# Changes to a minibinder against Finegoldia dihydroxyacetone kinase

The site on dihydroxyacetone kinase from Finegoldia posed a mixed chemical problem. Aromatic and aliphatic side chains lay beside loops with exposed backbone groups and several positively charged residues. A binder had to cover the nonpolar surface while offsetting the cost of taking water away from the polar groups next to it.

Target sequence, possibly one domain of the enzyme: MGFTNHDIYRVFTMYQECLMVNCSLLNKLDVNLSNRDHGSNLNNGFRELFTTFPDFKSENLSTQFSNLSFLFTYKVKGATSPIYSYVCDKVSEYLTDVDVIERDMFGQILKITTESVKLVGNCKLNDKTILDCIYAAEKSFEENKNENTIRLMKKISVDCKLACDNTANMAANKGKARHNAIYSVGVIDPGAYSLFLFFDTLYKYVLKKRRTK

Starting minibinder, 93 residues: ELLLKLKFDDDDDDDDDDDDDVRELYQRMIEFLEELISSGHDFSESQRFHLDAMLEELEKLMKKNVSVEEQLNAYDNYKDLIEDFVEDVEEEQ

Folding the sequences together gives this model.
Amino acid sequence: MGFTNHDIYRVFTMYQECLMVNCSLLNKLDVNLSNRDHGSNLNNGFRELFTTFPDFKSENLSTQFSNLSFLFTYKVKGATSPIYSYVCDKVSEYLTDVDVIERDMFGQILKITTESVKLVGNCKLNDKTILDCIYAAEKSFEENKNENTIRLMKKISVDCKLACDNTANMAANKGKARHNAIYSVGVIDPGAYSLFLFFDTLYKYVLKKRRTK
Amino acid sequence: ELLLKLKFDDDDDDDDDDDDDVRELYQRMIEFLEELISSGHDFSESQRFHLDAMLEELEKLMKKNVSVEEQLNAYDNYKDLIEDFVEDVEEEQ
């Protein structure tokens, strides 16, 4: 495994398209007191990534994640956006002077993400949040880290999907959805689902990258 | 409890100066957090860290040279995060 700044640019290009295609579904999953807009908020913010940062493609890894932190702070609406902004800042700091994300670094990024979500989100497993998905990704990585890269990313995507599906069994304990907690049962958490879509995008990118060489 | 109802319920944006109004919004949110910190409530270690982090970040965001729209986006996101934090604290009581 080796993700360069070029790989990160390609992954987020694919993720931007994925969010656009899934915008309506993510909105339908969004159970809150005001609006069903999780998909719209992500799509609106992410479609500005390359116009806000026209040099994103050529920036080093650390700067790319600093730019993503800016996007979450200033362009993506929602209570999870400050959490992702904090995560991206910590990942940017971790990637200082790093030109290639190797496998152990990818594992450390998952760990940084899990710990940051717990800390800044003040959330626990089974609260029906993004924590339920990212924890599954971290555990899947640890269980499968000796597999080849394609197999590893496939297992992470599958395990994230299973964790995401399981959020439908939970009542919301966080965010605006907590005001509709009982009505959230039977519905997948949209934040968990959008994060699963990111890991599924990574898997698809790794598969595509091997096919082109 | 009713201290936590002193709020960001400023929905009138007929304001004349958008830069000054945004700064005032941030200042009110910062003051709210400072009141929570000084309230004498026995916050957990995680809650105290979160309060301090939100306060520090808001002070940085208020000074950032970005558009009014970008400032309001960040403001709204932090308002949502703070409201969720307050509800967490109230539910633990």
């Amino acid at each position: 495994m080796g993700f360069t700044n070029h790989d990160i640019y390609r992954v987020f290009t694919m993720y931007q398209e994925c969010l656009m295609v899934n915008c309506s579904l993510l909105n339908k999953l969004d159970v809150n007191l005001s609006n069903r807009d999780h998909g719209s908020n992500l799509n609106n913010g992410f479609r500005e990534l390359f116009t806000t940062f026209p040099d994103f493609k050529s920036e080093n890894l650390s700067t790319q994640f600093s730019n993503l932190s800016f996007l979450f702070t200033y362009k993506v609406k929602g209570a999870t956006s400050p959490i992702y902004s904090y995560v991206c800042d910590k990942v940017s700091e971790y990637l200082t002077d790093v030109d290639v994300i190797e496998r152990d670094m990818f594992g450390q990024i998952l760990k940084i993400t899990t710990e940051s979500v717990k800390l800044v989100g003040n959330c626990k497993l089974n609260d029906k949040t993004i924590l339920d998905c990212i924890y599954a990704a971290e555990k899947s990585f640890e269980e499968n880290k000796n597999e080849n890269t394609i197999r590893l990313m496939k297992k992470i995507s599958v395990d994230c999907k299973l964790a995401c599906d399981n959020t439908a069994n939970m009542a919301a304990n966080k965010g605006k959805a907590r005001h509709n907690a009982i009505y959230s049962v039977g519905v997948i958490d949209p934040g968990a689902y959008s994060l699963f879509l990111f890991f599924d995008t990574l898997y698809k990118y790794v598969l595509k990258k091997r096919r082109t060489k | 409890e009713l201290l936590l109802k002193l709020k960001f319920d400023d929905d009138d944006d007929d304001d004349d100066d958008d830069d000054d109004d945004v700064r005032e919004l941030y200042q009110r949110m910062i003051e709210f957090l400072e009141e929570l910190i000084s309230s004498g409530h026995d916050f957990s270690e995680s809650q105290r860290f979160h309060l301090d982090a939100m306060l520090e970040e808001l002070e940085k965001l208020m000074k950032k040279n970005v558009s009014v729209e970008e400032q309001l986006n960040a403001y709204d996101n932090y308002k949502d995060l703070i409201e969720d934090f307050v509800e967490d604290v109230e539910e633990e009581q």

The binder faced the target with helix 3, helix 4 and the loop between them. All structures and binding outcomes were computed, and none was measured. Each design was made from the current lead, initially the starting sequence, and every change was to the binder.

Design 1. With Phe49Tyr, the predicted interaction with the target was essentially unaffected. In helix 3, either ring rested against target Leu119, and the added hydroxyl found no hydrogen-bonding partner on the target. Phe49 was retained.

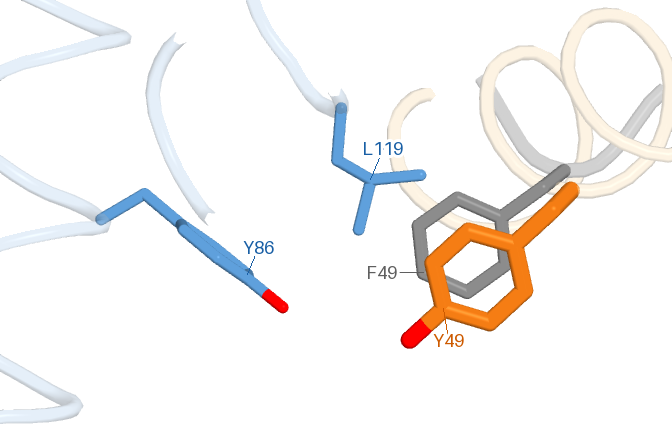
Phe49Tyr beside target Tyr86 and Leu119, with the old side chain gray, the new one orange and target residues blue. Only one of the repeated predictions is pictured each time, with dashes for its possible hydrogen bonds; the description keeps to bonds found in a majority of the models.

Design 2. Predicted affinity following His50Phe turned out much higher. The histidine in helix 3 had touched target Val120 and hydrogen-bonded to its backbone; phenylalanine kept only the packing. Binder Lys64 and Phe85 gained contacts with target Phe70 and Asn122, respectively, while binder Asn73 lost a bond to the backbone of target Val76. A nonpolar ring is cheaper to bury than an imidazole, which may have outweighed the lost hydrogen bonds. This design became the current lead.

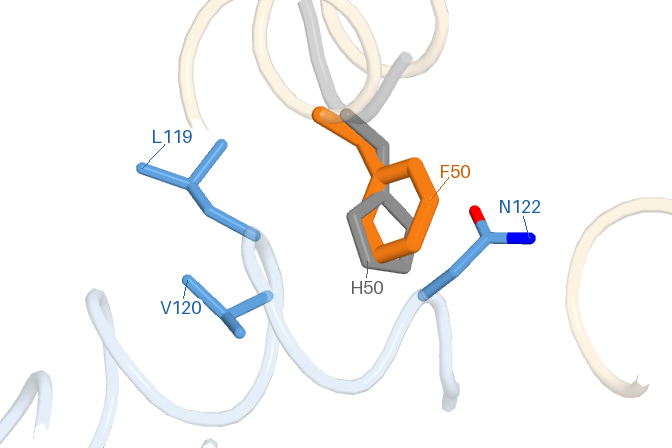
His50Phe with target Leu119, Val120 and Asn122.

Design 3. Ser46Gln against the current lead was a tie in predicted binding. Serine in helix 3 had only grazed target Leu119, whereas the longer glutamine lay against it and hydrogen-bonded to the backbone of target Lys118. The cost of ordering a flexible side chain may have cancelled these gains. The change was set aside.

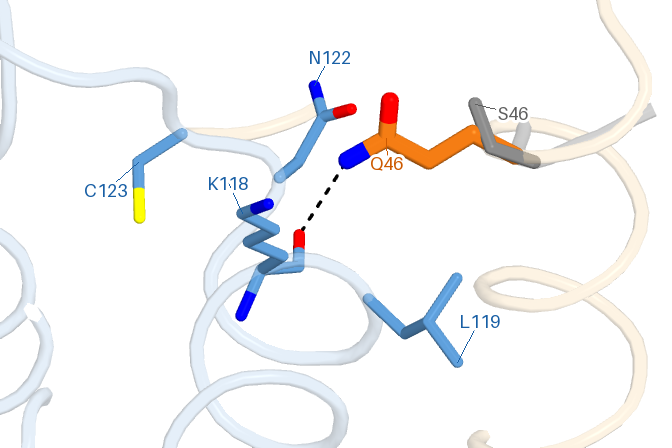
Ser46Gln near target Lys118, Leu119, Asn122 and Cys123.

Design 4. The variant with Glu70Asp, Asn73Gln and Glu87Ile, all in helix 4, seemed in the model to bind about as strongly as the current lead. Asp70 preserved the contact with target Tyr74 and the salt bridge to target Lys75. Gln73 gave up bonds to the target backbone and lay against target Tyr74 and Lys77. Ile87 still touched target Arg178 but lost the salt bridge to it and the hydrogen bond to target His179. Those polar contacts appeared dispensable in this combination, and none of the changes was kept.

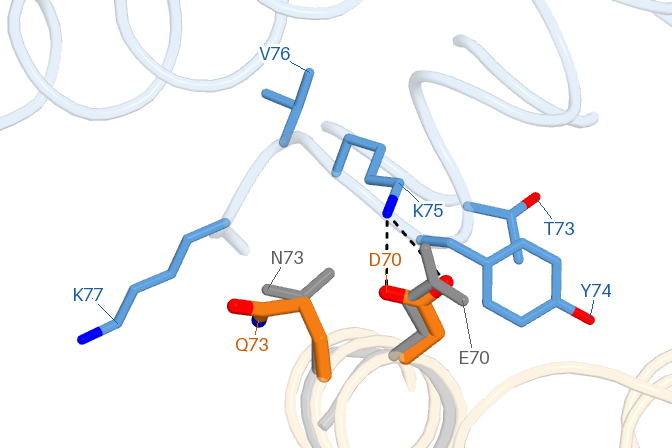
Asn73Gln and Glu70Asp along target Thr73 to Lys77.

Design 5. When Asp80Leu, Asp84Tyr and Glu87Tyr were applied to helix 4, computed binding stayed flat. The acids had formed salt bridges with target Lys174, Lys176 and Arg178. In their place, Leu80 covered target Gly78 and Ala79, Tyr84 lay across target Ala79, Gly175 and Lys176 with a bond to the Lys176 backbone, and Tyr87 met target His179. Broader packing may have compensated for the missing charge pairs. The current lead stood.

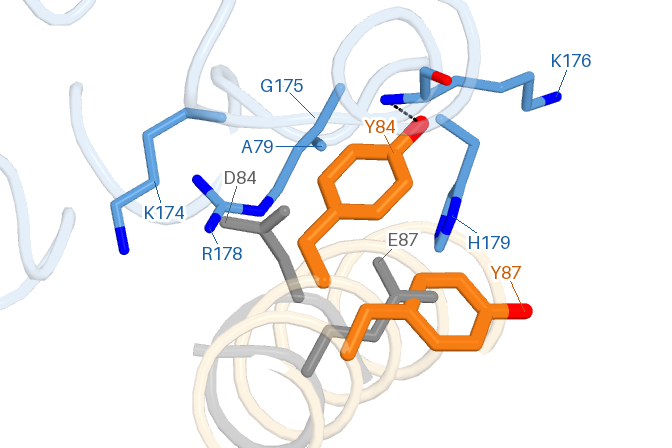
Asp84Tyr and Glu87Tyr with target Ala79, Lys174, Gly175, Lys176, Arg178 and His179.

Design 6. With Phe49Glu, Leu61Pro and Gln71Ala, the modelled interaction suffered. In helix 3, Glu49 stayed on target Leu119 but no longer reached target Tyr86, and Pro61 lost the leucine's contacts with target Thr73 and Tyr74. Gln71 in helix 4 had only brushed that tyrosine. A charge on a nonpolar patch and a proline interrupting helical hydrogen bonds were both plausible causes, but they were not separated. All three changes were dropped.

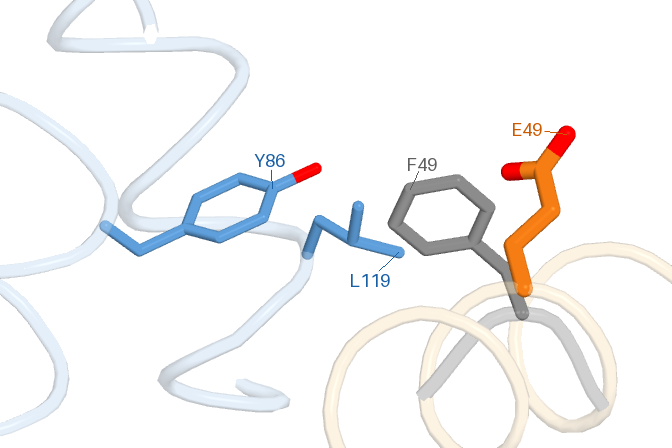
Phe49Glu beside target Tyr86 and Leu119.

Design 7. Predicted affinity after Ser46Gln, Glu57Arg and Glu70Asp came out higher. Glu57 in helix 3 had sat near target Asp89, another negative charge; arginine removed that pairing and hydrogen-bonded to target Thr73 and Ser85. Gln46 again reached target Lys118 and Leu119, and Asp70 packed against target Lys75 while keeping the salt bridge. Relief of repulsion was a reasonable explanation, since the other two changes had appeared in ties, but Glu57Arg was never tested alone. All three joined Phe50 in the current lead.

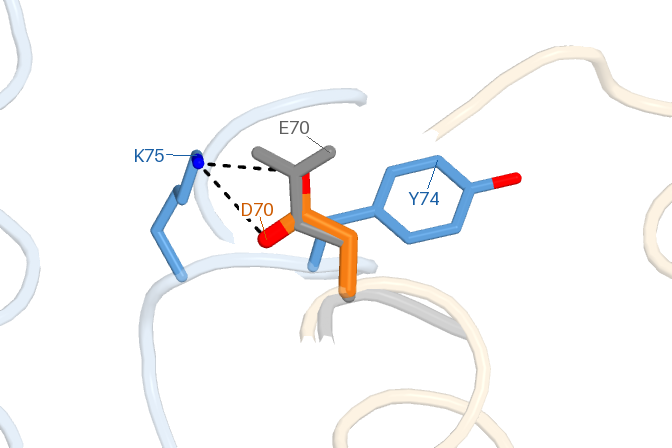
Glu70Asp with target Tyr74 and Lys75.

Design 8. Comparing Gln71Glu, Asn73Asp and Asn77Val with the current lead gave the lead a large advantage in predicted binding. Asn77 in helix 4 had hydrogen-bonded to the backbone of target Val76 and Gly78. Valine, whose side chain cannot make such bonds, kept only a contact with target Pro82. Asp73 gained a salt bridge to target Lys77, and Glu71 made no lasting contact. Leaving the target loop without its amide partner may have been costly, although the added acids could also have contributed. The design was discarded.

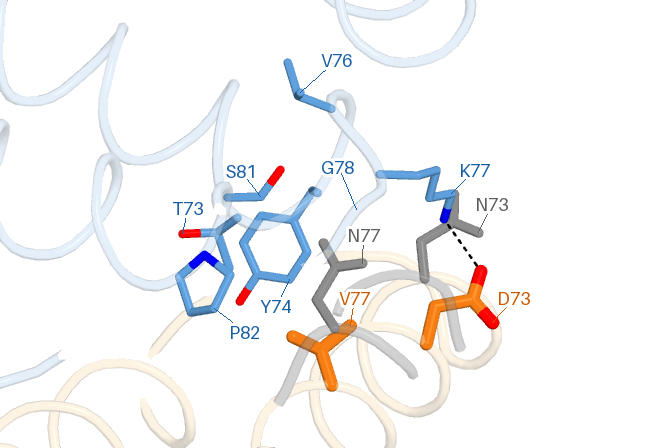
Asn77Val and Asn73Asp near target Tyr74, Val76, Lys77, Gly78 and Pro82.

Design 9. The variant carrying Asp70Val, Asp88Gln and Glu91Tyr appeared, by prediction, to bind far less strongly than the current lead. Each change took an acid from helix 4. Val70 lost the salt bridge to target Lys75, Gln88 lost those to target Lys174 and Arg178, and Tyr91 lost the one to target Arg178. Binder Asp84 also parted from target Lys174. Unlike in design 5, no new packing replaced the charge pairs, which may explain the difference. Nothing was carried forward.

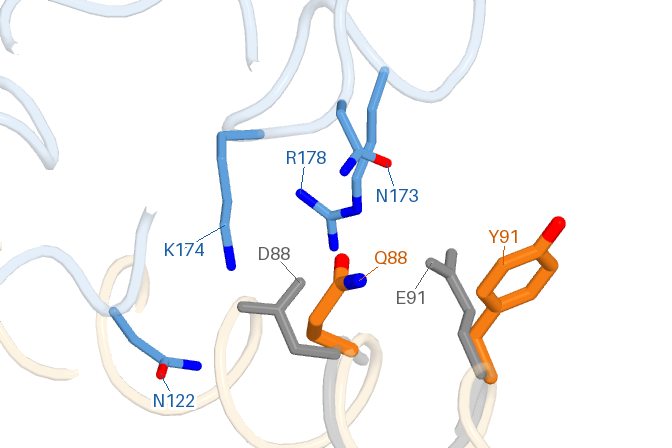
Asp88Gln and Glu91Tyr with target Asn122, Asn173, Lys174 and Arg178.

Design 10. When Arg57Lys, Ala74Leu and Asp80Ile were introduced, expected binding went down sharply. Lys57 bonded to target Ser69 and Ser85 and paired with target Asp89. In helix 4, Leu74 touched target Thr73 and Tyr74 as alanine had, while Ile80 exchanged a salt bridge with target Lys176 for packing. The contacts did not clearly explain so large a fall, though leucine may have crowded a space suited to alanine. The current lead was retained.

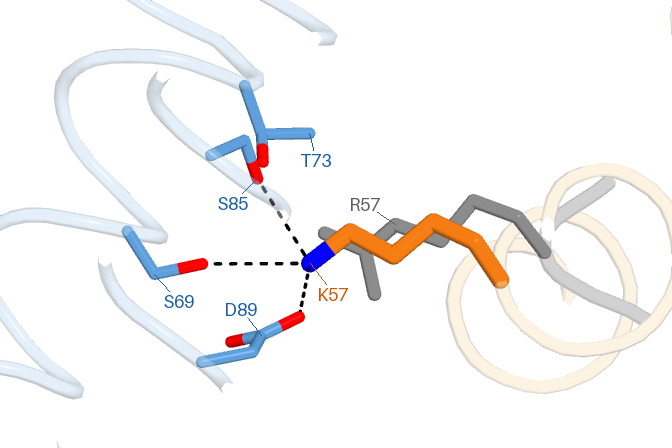
Arg57Lys among target Ser69, Thr73, Ser85 and Asp89.

Design 11. With Ile37Lys, Glu59Lys and Gln71Ala, the computed interaction was about the same. Binder positions 37, in helix 2, and 59, in helix 3, had no persistent contact with the target before or after, and position 71 only skimmed target Tyr74. Binder Leu61 lost its contact with target Thr73. The tie was consistent with changes outside the main interface, and they were not adopted.

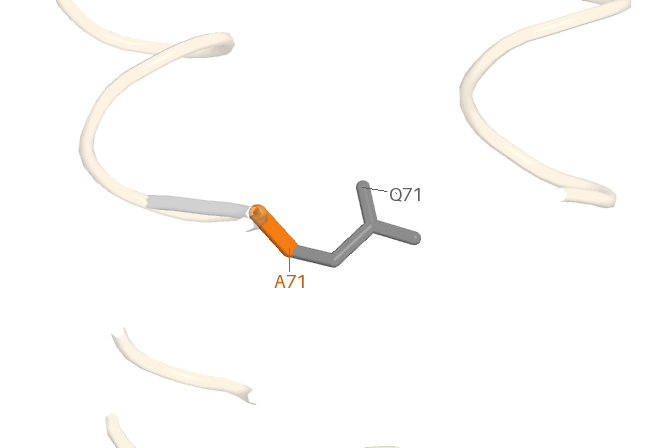
Gln71Ala, with no target residue near enough to be drawn.

Design 12. Modelled affinity following Arg57Lys, Leu61Phe and Tyr78Val turned out lower. This time Lys57 lay against target Pro82 and Tyr86 and bonded to the Pro82 backbone, replacing the arginine's bonds to target Thr73 and Ser85. Phe61 touched target Thr73 but not Tyr74, and the smaller Val78 in helix 4 still met target Pro82. Lysine's differing partners here and in design 10 suggested a less settled fit than arginine's, but either packing change could also have mattered. None was kept.

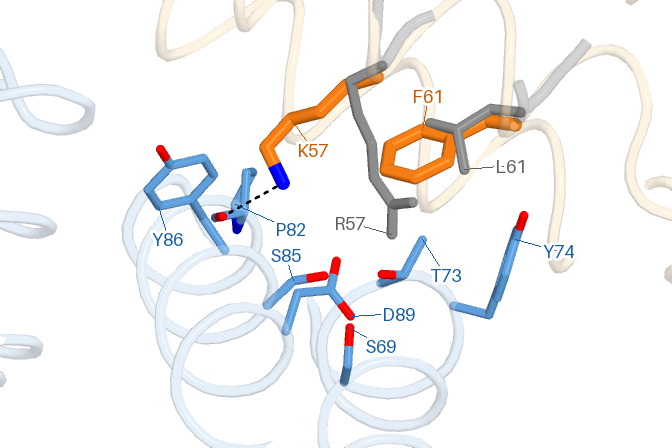
Arg57Lys and Leu61Phe near target Thr73, Tyr74, Pro82, Ser85 and Tyr86.

Design 13. Between the Phe49Val, Asp84Thr and Asp88Gln variant and the current lead, predicted binding favored the lead. Val49 reached target Leu119 but lost the ring's contact with target Tyr86. Thr84 touched only target Gly175, and Gln88 rested on target Lys174 and Arg178 without a charge to pair with them. Reduced nonpolar coverage and lost salt bridges may both have contributed. The changes were dropped.

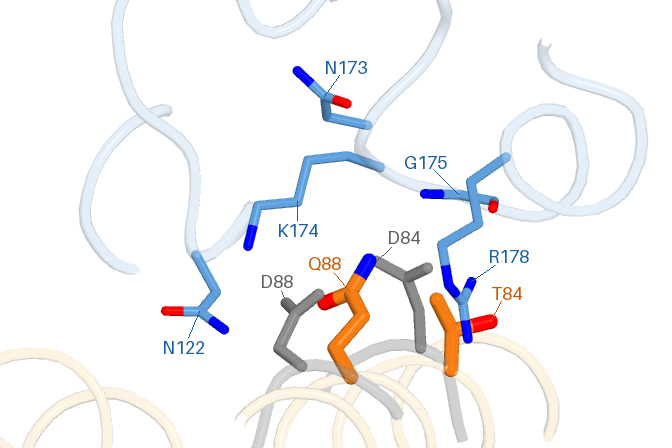
Asp88Gln and Asp84Thr with target Asn122, Asn173, Lys174, Gly175 and Arg178.

Design 14. The Val66Leu, Asn77Gln and Leu81Asp variant was predicted to bind far more weakly than the current lead. It could not be placed reliably on the target, so its contacts were unknown. In the lead, Val66 in the loop covered target Phe70 and Tyr74, Asn77 bonded to the target backbone, and Leu81 in helix 4 sat on target Pro82 and Ile83. An acid on that nonpolar surface, or longer side chains at the other two sites, could have disrupted the fit. The design was not pursued.

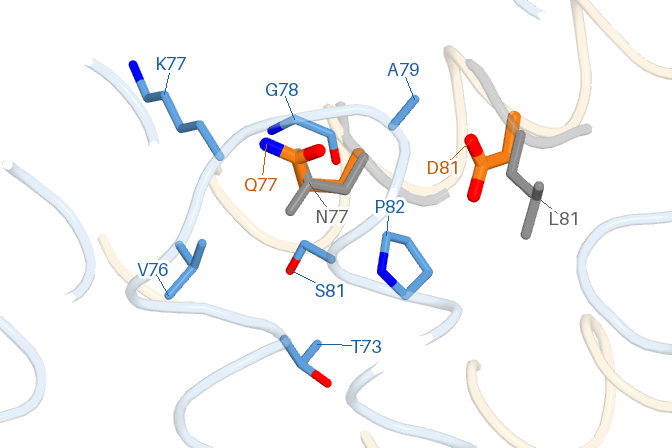
Asn77Gln and Leu81Asp with target Thr73, Val76 to Ala79, Ser81 and Pro82.

Design 15. When Asn73Gln was applied alone, predicted binding stayed level. Glutamine traded a hydrogen bond to the backbone of target Tyr74 for packing against target Tyr74 and Lys77, much as in design 4. Either amide seemed acceptable at this helix 4 position, and Asn73 remained.

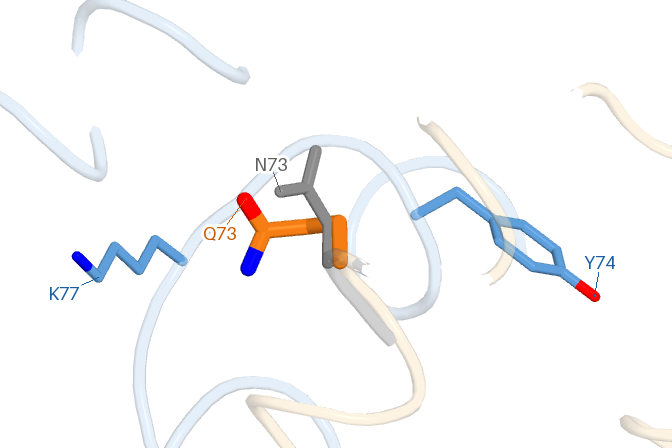
Asn73Gln beside target Tyr74 and Lys77.

Design 16. With Lys64Ile, Asn77Ile and Asp84Trp, the predicted interaction suffered badly. Ile64 in the loop maintained the contact with target Tyr74. Ile77 touched target Lys77 and Pro82 but lost the bonds to the backbone of target Val76 and Gly78. Trp84 spread over target Ala79, Gly175, Lys176 and Arg178 at the expense of the aspartate's salt bridges. The result echoed design 8 in suggesting a need for the asparagine's hydrogen bonds, again without isolating it. The current lead stood.

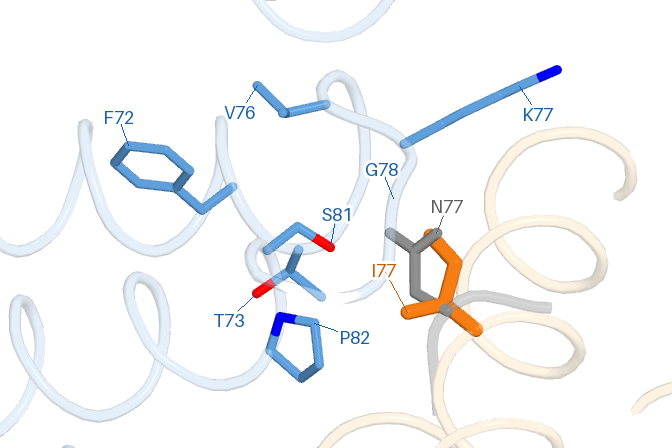
Asn77Ile near target Thr73, Val76, Lys77, Gly78, Ser81 and Pro82.

Design 17. Computed affinity after Arg57Asp, Ala74Ile and Phe85Leu was much lower. Asp57 lost the bonds to target Thr73 and Ser85 and returned an acid to the region facing target Asp89. Ile74 still touched target Thr73 and Tyr74, but binder Leu61 lost contact with both, and binder Val66 left target Phe70. Leu85 in helix 4 scarcely reached target Asn122. The charge reversal, or extra bulk at binder position 74 pushing the surfaces apart, could have contributed. These changes were discarded.

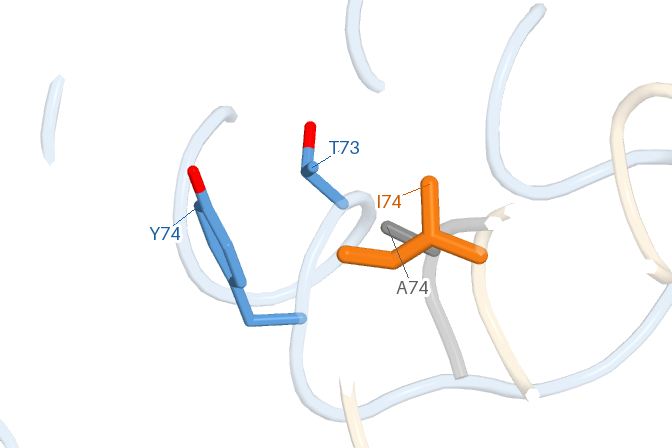
Ala74Ile against target Thr73 and Tyr74.

The best overall was design 7, which carried Ser46Gln, His50Phe, Glu57Arg and Glu70Asp. It was predicted to bind far better than the starting sequence, and its interface was modelled with confidence.

Final sequence: ELLLKLKFDDDDDDDDDDDDDVRELYQRMIEFLEELISSGHDFSEQQRFFLDAMLERLEKLMKKNVSVEDQLNAYDNYKDLIEDFVEDVEEEQ

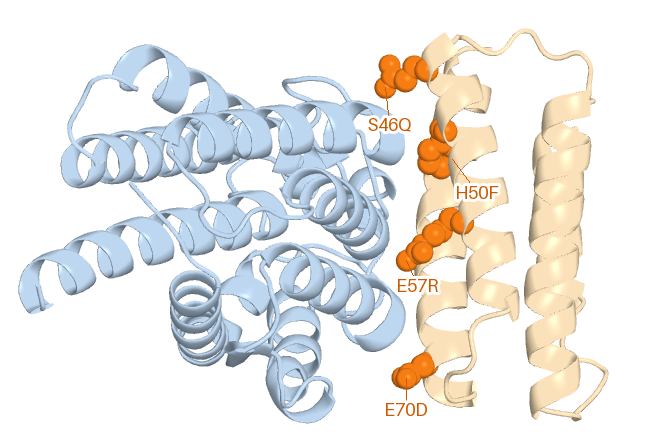
The whole final complex, with the target pale blue, the binder pale orange and side chains that differ from the start as orange spheres.

On helix 3, the predictions favored phenylalanine at position 50 against target Val120, the only gain traced to a single change. The preferred design also had an aromatic ring at 49 spanning target Tyr86 and Leu119, leucine at 61 on target Thr73 and Tyr74, and arginine at 57 bonding to target Thr73 and Ser85. Designs that replaced this arginine with lysine or aspartate fared worse, always alongside other changes.

On helix 4, where the evidence came mostly from combined changes, the predictions favored a small residue at 74, asparagine at 77 for the backbone of target Val76 and Gly78, and a nonpolar residue at 81 over target Pro82 and Ile83. They also favored acids facing the target's lysines and Arg178, including Asp70 and Asp88, although those at 80, 84 and 87 could be exchanged together for side chains that packed. Binder positions 46 and 73 tolerated the alternatives tried. The choices to avoid, by these predictions, were proline at 61, acids at 57 or on the nonpolar patches, added bulk at 74, replacement of Asn77, and removal of several salt bridges with no packing in return.